# Editing a minibinder against a VapC toxin

A shallow stretch of helices, strands and loops on the target mixes exposed hydrophobic side chains with acidic ones. Covering it is a 68-residue minibinder built from two helices. The target is a VapC family toxin of a type II toxin-antitoxin system, from the Bacteroidota/Chlorobiota group.

Target: MRVYLDTSIFGGFFDKEFRKETKRLFELFEQEKLSPVISAITVDELYEGAPERVIQLLTSLKATKLETLELTENCELLADKYIEEKVVSEKYFEDALHVAISTVYKVDVLVSWNFKHIVNLNRIEGFNIVNNSLNYDEIEIRSPKEFYYG

Starting binder: RRLRFRRRRRRLRIIFELFLAFLEFINEFKEAAERSGGNAAPTEEDVRELFRRFREFIKRFFQAFRAR

Structure prediction before any mutation:
């Protein structure tokens, strides 16, 4: 199962409120029960703002066969459509790119702590209405709390 | 077509490739140290310092690139 991680997951590893569920997710990556995926947008956001402790977390993911996705023109076009249809506003274009990349590359699930713009029922419905209109498959979006692996 | 958007995509691709190369370098360094019994393994502080220098290198690279 390919699990796309947006930047919020890496912050959640160190955040007291989200740490327990985030660490459980990383244990499943280490056990190779799930396959972690990030993208050029994830990398750029971490490069711009992440504290150095996140780099050590990234090196541990690299050991688990981390999949890395490039930003393509189709991803940008889909993210532009999310903005045009007002699923999210233009200032949250990077959040739209995370969803667009996940959709274009057909990851199994996007996992995020971004409840405001990504893991939100109205936003998810809006993303998938646009996805359907452009003949993309629907994207599954969850928080780590909702992502149960039994 | 959005010219600014294409220039941002090129910058993102360059950062993406360089950062992945940096992570690969760190992993190879750790693996080599483990084969040698761990004597030369980078510490947590070493990794932090290397990342700080990497960020500085990227800033200088794009400053020089834009100056052209």
């Amino acid at each position: 199962m390919r699990v796309y991680l947006d930047t919020s997951i890496f912050g959640g590893f160190f955040d007291k409120e989200f740490r327990k569920e985030t660490k459980r997710l990383f244990e499943l990556f280490e056990q190779e029960k799930l396959s972690p995926v990030i993208s050029a947008i994830t990398v750029d956001e971490l490069y711009e703002g992440a504290p150095e402790r996140v780099i050590q977390l990234l090196t541990s993911l690299k050991a688990t066969k981390l999949e890395t996705l490039e930003l393509t023109e189709n991803c940008e076009l889909l993210a532009d459509k999310y903005i045009e249809e007002k699923v999210v506003s233009e200032k949250y274009f990077e959040d739209a790119l995370h969803v667009a990349i996940s959709t274009v590359y057909k990851v199994d699930v996007l996992v995020s702590w971004n409840f405001k713009h990504i893991v939100n029922l109205n936003r998810i419905e809006g993303f998938n209405i646009v996805n359907n209109s452009l003949n993309y498959d629907e994207i599954e979006i969850r928080s780590p709390k909702e992502f149960y692996y039994g | 077509r959005r010219l600014r958007f294409r220039r941002r995509r090129r910058r993102l691709r360059i950062i993406f490739e360089l950062f992945l190369a940096f992570l690969e370098f760190i992993n190879e360094f750790k693996e080599a140290a483990e084969r040698s019994g761990g004597n030369a393994a980078p510490t947590e502080e070493d990794v932090r310092e290397l990342f700080r220098r990497f960020r500085e290198f990227i800033k200088r690279f794009f400053q020089a690139f834009r100056a052209r």

Nothing here is measured: every structure and every effect on binding is a prediction. Each step edits the best design so far and is compared with it. The edits come in pairs, so neither partner alone can take the credit or blame.

## Step 1: R8K/F51E

For R8K/F51E, predicted binding is higher. In the binder's first helix, Arg8 pairs with the target's Glu94, while Lys8 also reaches Asp44 and Glu48. In the second helix, Phe51 gives up the target's Ile55, and Glu51 hydrogen-bonds to Thr59. Both new side chains seem to suit their polar neighbors, though the whole pose also shifts. Both edits carry forward.

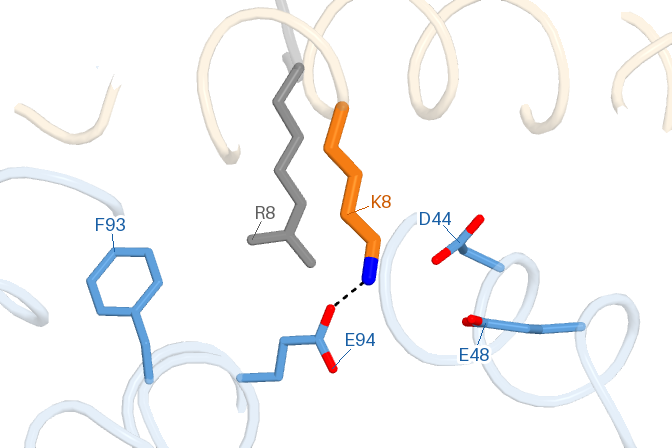
R8K near the target's Asp44, Glu48 and Glu94, with the old side chain gray, the new one orange and target residues blue. Throughout, dashed lines are the polar contacts of just the one model drawn; the text goes by what most predictions agree on, which may be fewer bonds.

## Step 2: F16G/K30S

With F16G/K30S, predicted binding drops sharply, and the binder finds no reliable placement. Its Phe16 lies against the target's Ala40, Val43 and Thr68 through Glu70, whereas Lys30 has no lasting contact. Glycine removes the ring and tends to loosen helices, making it the likelier cause.

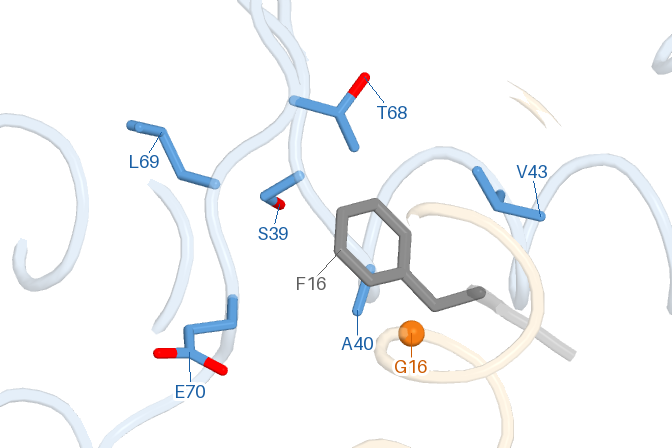
F16G beside the target's Ala40, Val43 and Thr68 through Glu70.

## Step 3: E51R/R66K

E51R/R66K strongly disfavors modelled binding, leaving the arrangement uncertain. The binder's Arg66 only grazes the target's Glu48, and lysine keeps its charge. Arginine at 51 is more drastic, reversing the charge and perhaps upsetting the hydrogen bond to the target's Thr59.

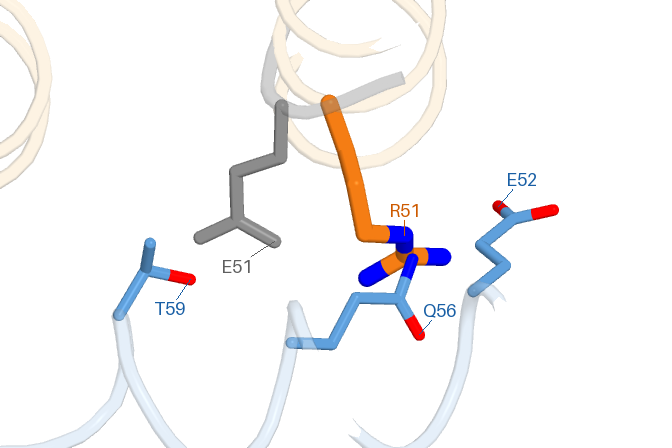
E51R, overlaid on the earlier pose, near the target's Glu52, Gln56 and Thr59.

## Step 4: N27F/F54Q

The N27F/F54Q variant is predicted to be far weaker and does not dock convincingly. The binder's Phe54 rests on the target's Tyr47, an aromatic pairing glutamine cannot reproduce. Asn27 just brushes the target's loop at Ala63, where a ring may be hard to accommodate.

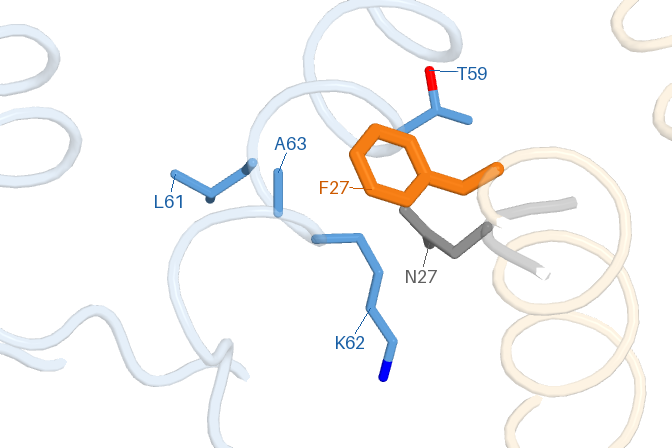
N27F beside the target's Thr59, Leu61, Lys62 and Ala63.

## Step 5: R1M/R11S

The binder with R1M/R11S badly underperforms in the prediction, with no dependable pose. Its terminal Arg1 has no stable partner, but Arg11 forms a salt bridge with the target's Asp44. Serine is short and a poor helix former, which may matter as much as the lost charge.

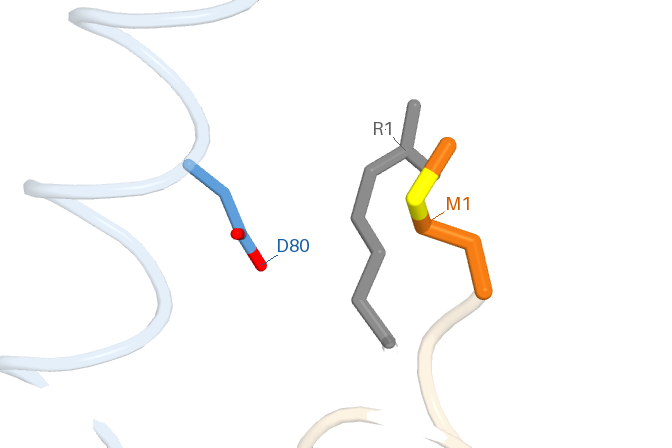
R1M near the target's Asp80.

## Step 6: L12I/R55A

Following L12I/R55A, predicted binding is enhanced. The binder's Ile12 keeps leucine's contacts with the target's Ala40, Ile41 and Asp44 but lets go of Leu71. Ala55 drops arginine's hydrogen bond to the target's Ala50 backbone, stays against Tyr47 and adds Ile55.

The small side chain may let the second helix sit closer, since the binder's Phe62 now packs against the target's Tyr47 and Glu48. Lys8 loses its bridges to the target's Asp44 and Glu48, yet the pair is kept.

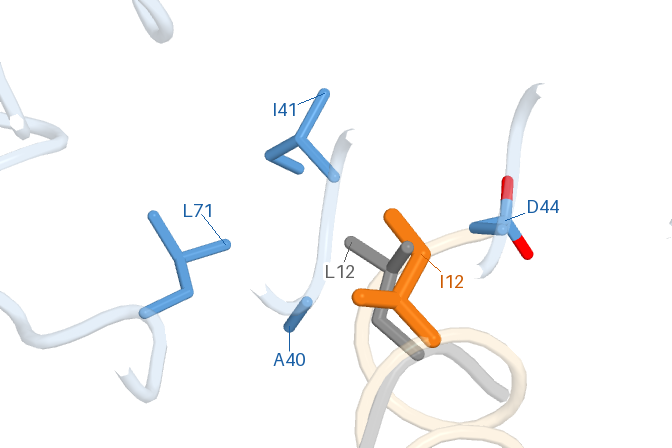
L12I among the target's Ala40, Ile41, Asp44 and Leu71.

## Step 7: F22I/F62K

For F22I/F62K, computed binding is lower. The binder's Phe22 skims the target's Thr59, and Phe62 covers Asp44, Tyr47 and Glu48. Neither replacement holds a contact, even with acids near the lysine. The pose shifts, separating the binder's Phe19 from Tyr47 and its Glu51 from Thr59.

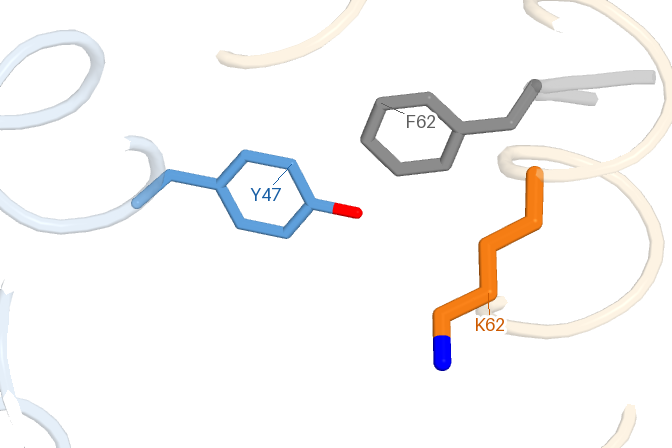
F62K near the target's Tyr47, with the old binder overlaid on the new pose.

## Step 8: I12Q/E51Y

With I12Q/E51Y, expected binding falls steeply and no clear pose emerges. Glutamine puts a polar group where the binder's Ile12 meets the target's nonpolar Ala40 and Ile41. Tyrosine replaces the carboxylate that hydrogen-bonds to the target's Thr59. Either could be costly.

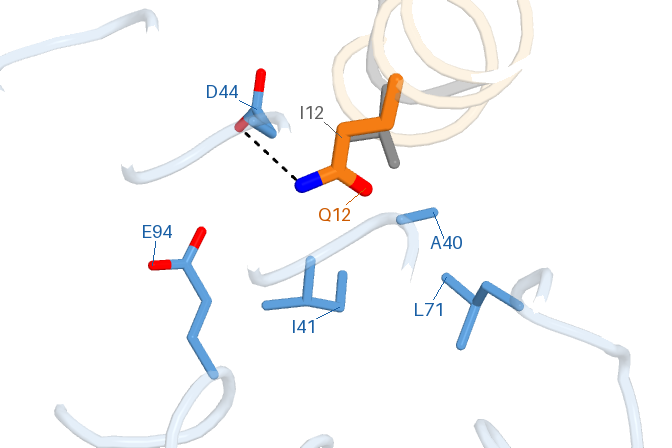
I12Q beside the target's Ala40, Ile41 and Asp44.

## Step 9: F5W/F62Q

F5W/F62Q favors predicted binding. The binder's Trp5 loses the target's Ile41 but stays against Leu71, Glu76, Phe93 and Leu97, adding a hydrogen bond to Glu76 that phenylalanine cannot make. Gln62 still packs against the target's Tyr47 and Glu48, and now hydrogen-bonds to Asp44 and to the backbone of Asp44 and Glu48. Each edit combines packing with a polar bond, a plausible match for these mixed patches. Both are retained.

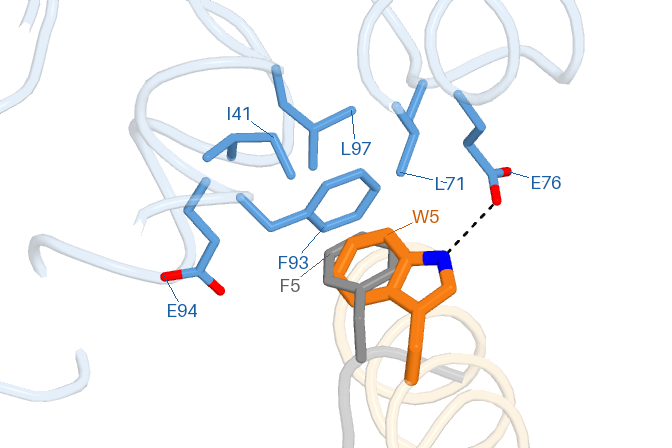
F5W among the target's Leu71, Glu76, Phe93 and Leu97.

## Step 10: F19Q/R52A

The F19Q/R52A variant is a much weaker binder in the model, lacking a trustworthy pose. Its parent's Phe19 sits among the target's Ile38, Val43, Tyr47 and Leu58, a greasy setting for glutamine. Alanine also removes the salt bridge from the binder's Arg52 to the target's Glu52.

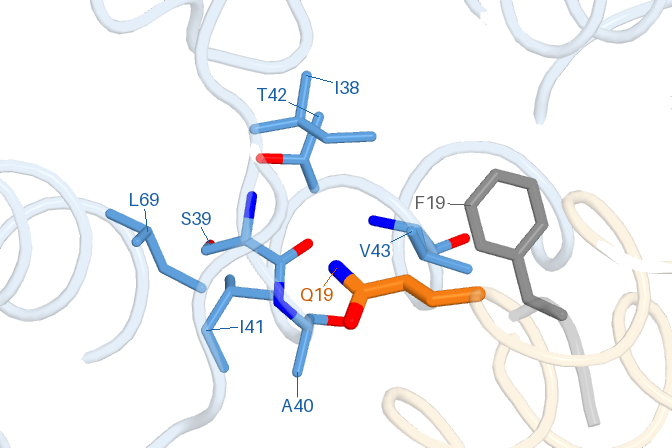
F19Q, overlaid on the earlier pose, near the target's Ile38 and Val43.

## Step 11: R1H/R66F

The binder with R1H/R66F is predicted to fall far behind. His1 rests on the target's Glu90, which arginine only brushes, while Phe66 loses arginine's faint contact with Glu48. The binder's Phe19 also leaves the target's Tyr47, and its Leu23 leaves Thr59 and Lys62. These losses may contribute, but the local changes hardly explain so large a drop.

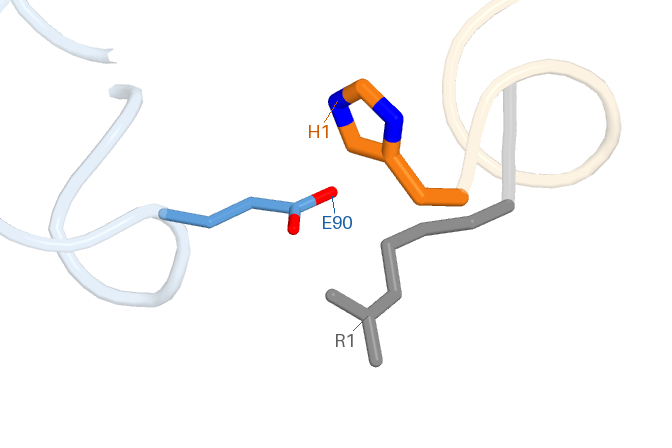
R1H beside the target's Glu90.

## Step 12: K8N/F16K

Following K8N/F16K, modelled binding is greatly reduced and the placement becomes unreliable. Asparagine cannot keep the binder's Lys8 salt bridge to the target's Glu94. Lysine at 16 offers a charge to Glu70 but no ring for Ala40, Thr68 and Leu69. As with glycine, losing that broad hydrophobic face is a likely cost.

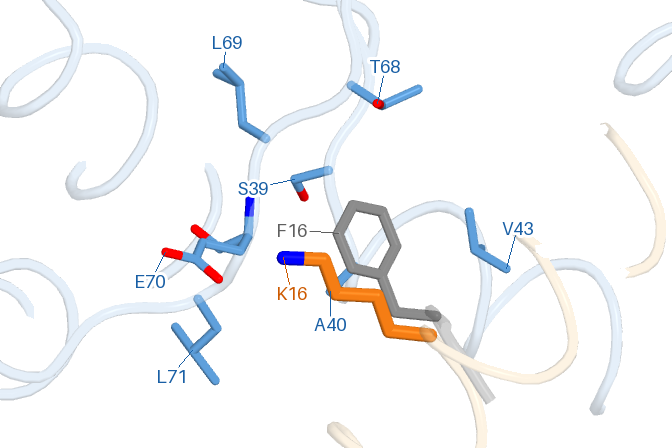
F16K, overlaid on the earlier pose, near the target's Ala40 and Thr68 through Leu71.

## Step 13: F19R/R48H

For F19R/R48H, predicted binding is far lower, with no settled arrangement. The binder's Arg48, which lies against the target's Gln56, becomes shorter, and arginine brings a charge into the hydrophobic site of its Phe19. Together with F19Q, this suggests that position 19 needs to stay nonpolar.

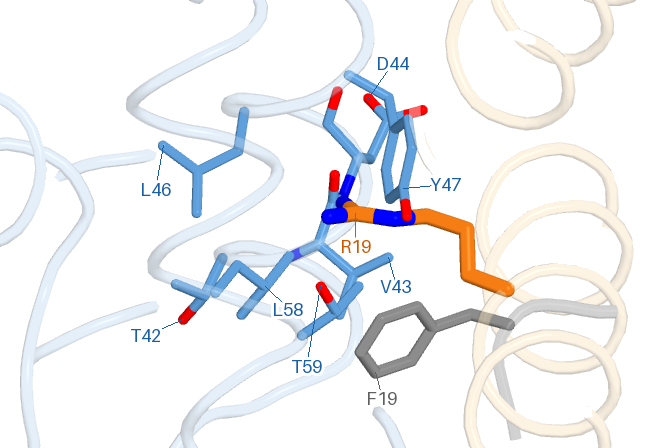
F19R, overlaid on the earlier pose, near the target's Val43, Tyr47 and Leu58.

## Step 14: R1Y/E51Q

With R1Y/E51Q, computed binding goes down. The binder's Tyr1 grazes the target's Glu90 just as arginine does, and Gln51 preserves the hydrogen bond to Thr59. The binder's Asn27 loses the target's Lys62, but otherwise the contacts explain little.

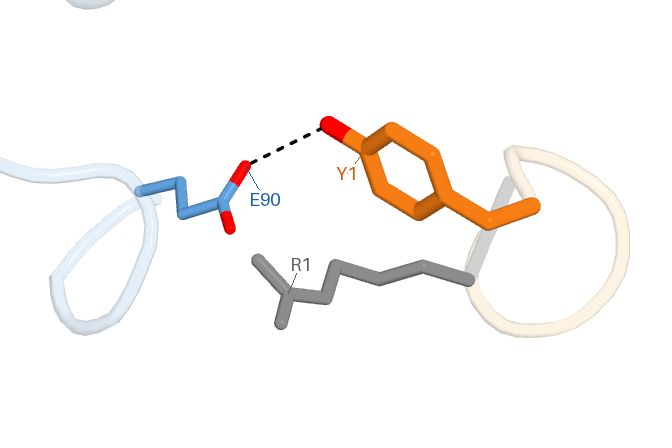
R1Y near the target's Glu90.

## Step 15: R11Q/L20K

R11Q/L20K favors predicted binding, even though the binder's Gln11 gives up arginine's salt bridges to the target's Asp44 and Glu48. Those bridges appear dispensable here, so lost charge alone is a doubtful explanation for step 5. Lys20 lies against the target's Thr68 as leucine does, presumably through its hydrocarbon stem.

The gains come farther along the first helix. The binder's Phe22 settles onto the target's Thr59, its Leu23 trades Lys62 for Ala63, and its Asn27 hydrogen-bonds to the Ala63 backbone. This becomes the best design so far.

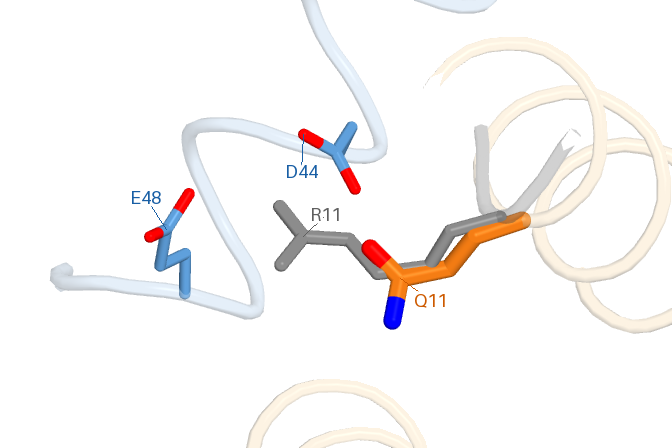
R11Q beside the target's Asp44 and Glu48.

## Step 16: L3A/I26L

The L3A/I26L variant is predicted to be weaker. Binder position 3 has no lasting contact either way, and position 26 moves its light touch from the target's Thr59 to Leu58. The contacts just gained by the binder's Phe22, Leu23 and Asn27 disappear, hinting at a disturbance in that stretch of helix.

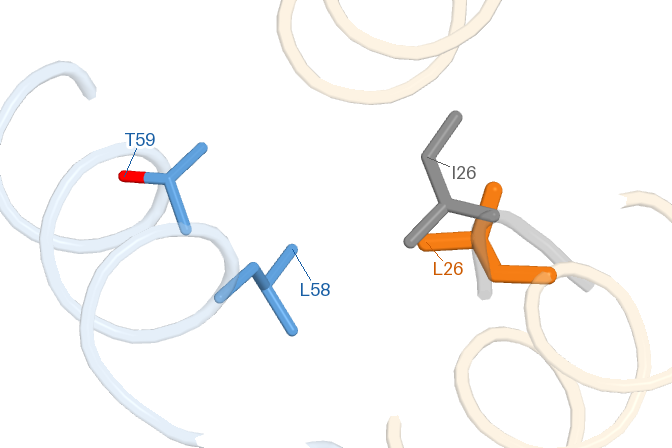
I26L near the target's Leu58 and Thr59.

## Step 17: I26L/K30E

The binder with I26L/K30E trails by a wide margin in the prediction. Leu26 packs against the target's Leu58, and Glu30 hydrogen-bonds to the Ala63 backbone, where the old residues only skim Thr59 and Ser60. These additions apparently fail to compensate as the binder's Phe22 again loses Thr59 and its Asn27 loses the bond to Ala63.

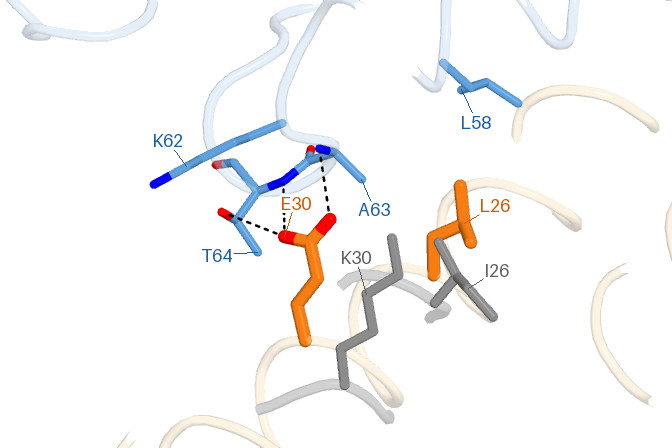
K30E and I26L near the target's Leu58, Lys62 and Ala63, with the old binder overlaid on the new pose.

## Step 18: E34R/Q63E

Following E34R/Q63E, predicted binding is essentially unaltered. Neither binder position holds a contact with the target before or after, which probably explains why the charge changes are tolerated. The edits are not carried forward.

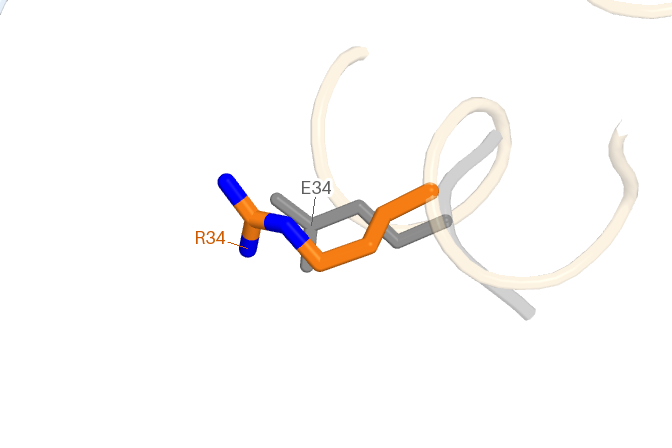
E34R, with no target residue close enough to be drawn.

## Step 19: L23I/I26L

For L23I/I26L, expected binding is much lower. The binder's Ile23 keeps the target's Ala63 but loses Thr59, and Leu26 has no steady partner. Its Phe22 and Asn27 lose the same contacts as in every variant containing I26L. That recurrence suggests isoleucine's shape helps seat this region, although the edit is never tested alone.

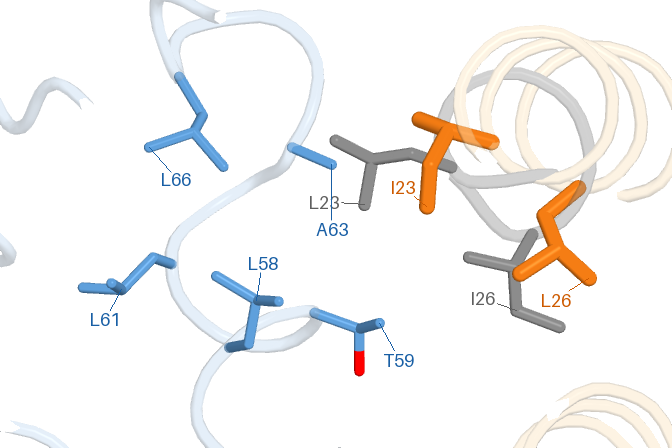
L23I and I26L near the target's Leu58, Thr59 and Ala63.

## What this target wants from a binder

The best design overall comes from step 15 and carries F5W/R8K/R11Q/L12I/L20K/F51E/R55A/F62Q. It has a confidently modelled interface and is predicted to bind far better than the starting design.

Final binder: RRLRWRRKRRQIRIIFELFKAFLEFINEFKEAAERSGGNAAPTEEDVRELERRFAEFIKRFQQAFRAR

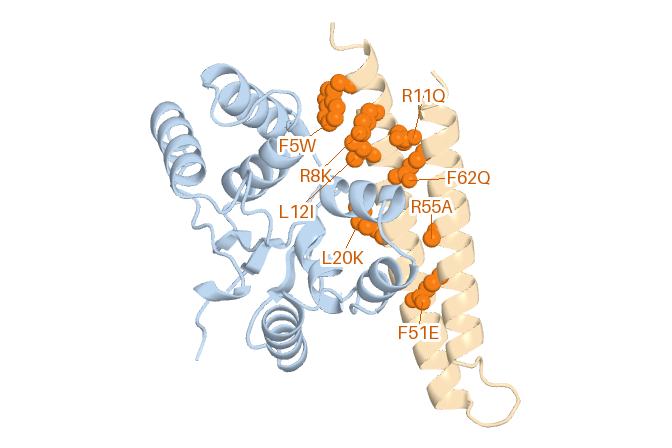
The final complex, with the target pale blue, the binder pale orange and side chains that differ from the start as orange spheres.

The predictions favor a hydrophobic stripe along the binder's first helix: Trp5 by the target's Phe93 and Glu76, Ile12 on Ala40 and Ile41, Phe16 against the strand at Thr68 and Leu69, and Phe19 among Val43, Tyr47 and Leu58. Beyond these, the binder's Phe22, Leu23 and Asn27 hold the target's Thr59 and the loop at Ala63.

On the second helix, they favor surrounding the target's Tyr47 with Phe54, a small Ala55 and Ile58. Polar side chains fit best where they have partners, with the binder's Glu51 bonding to Thr59 and its Gln62 to Asp44.

The modelled results argue against glycine or polar replacements in the hydrophobic stripe, giving up Phe54, and replacing Glu51 or Ile26, with the caveat that each change is seen only alongside another. Despite the target's acidic surface, they favor close packing and well-placed hydrogen bonds over simply keeping as many salt bridges as possible.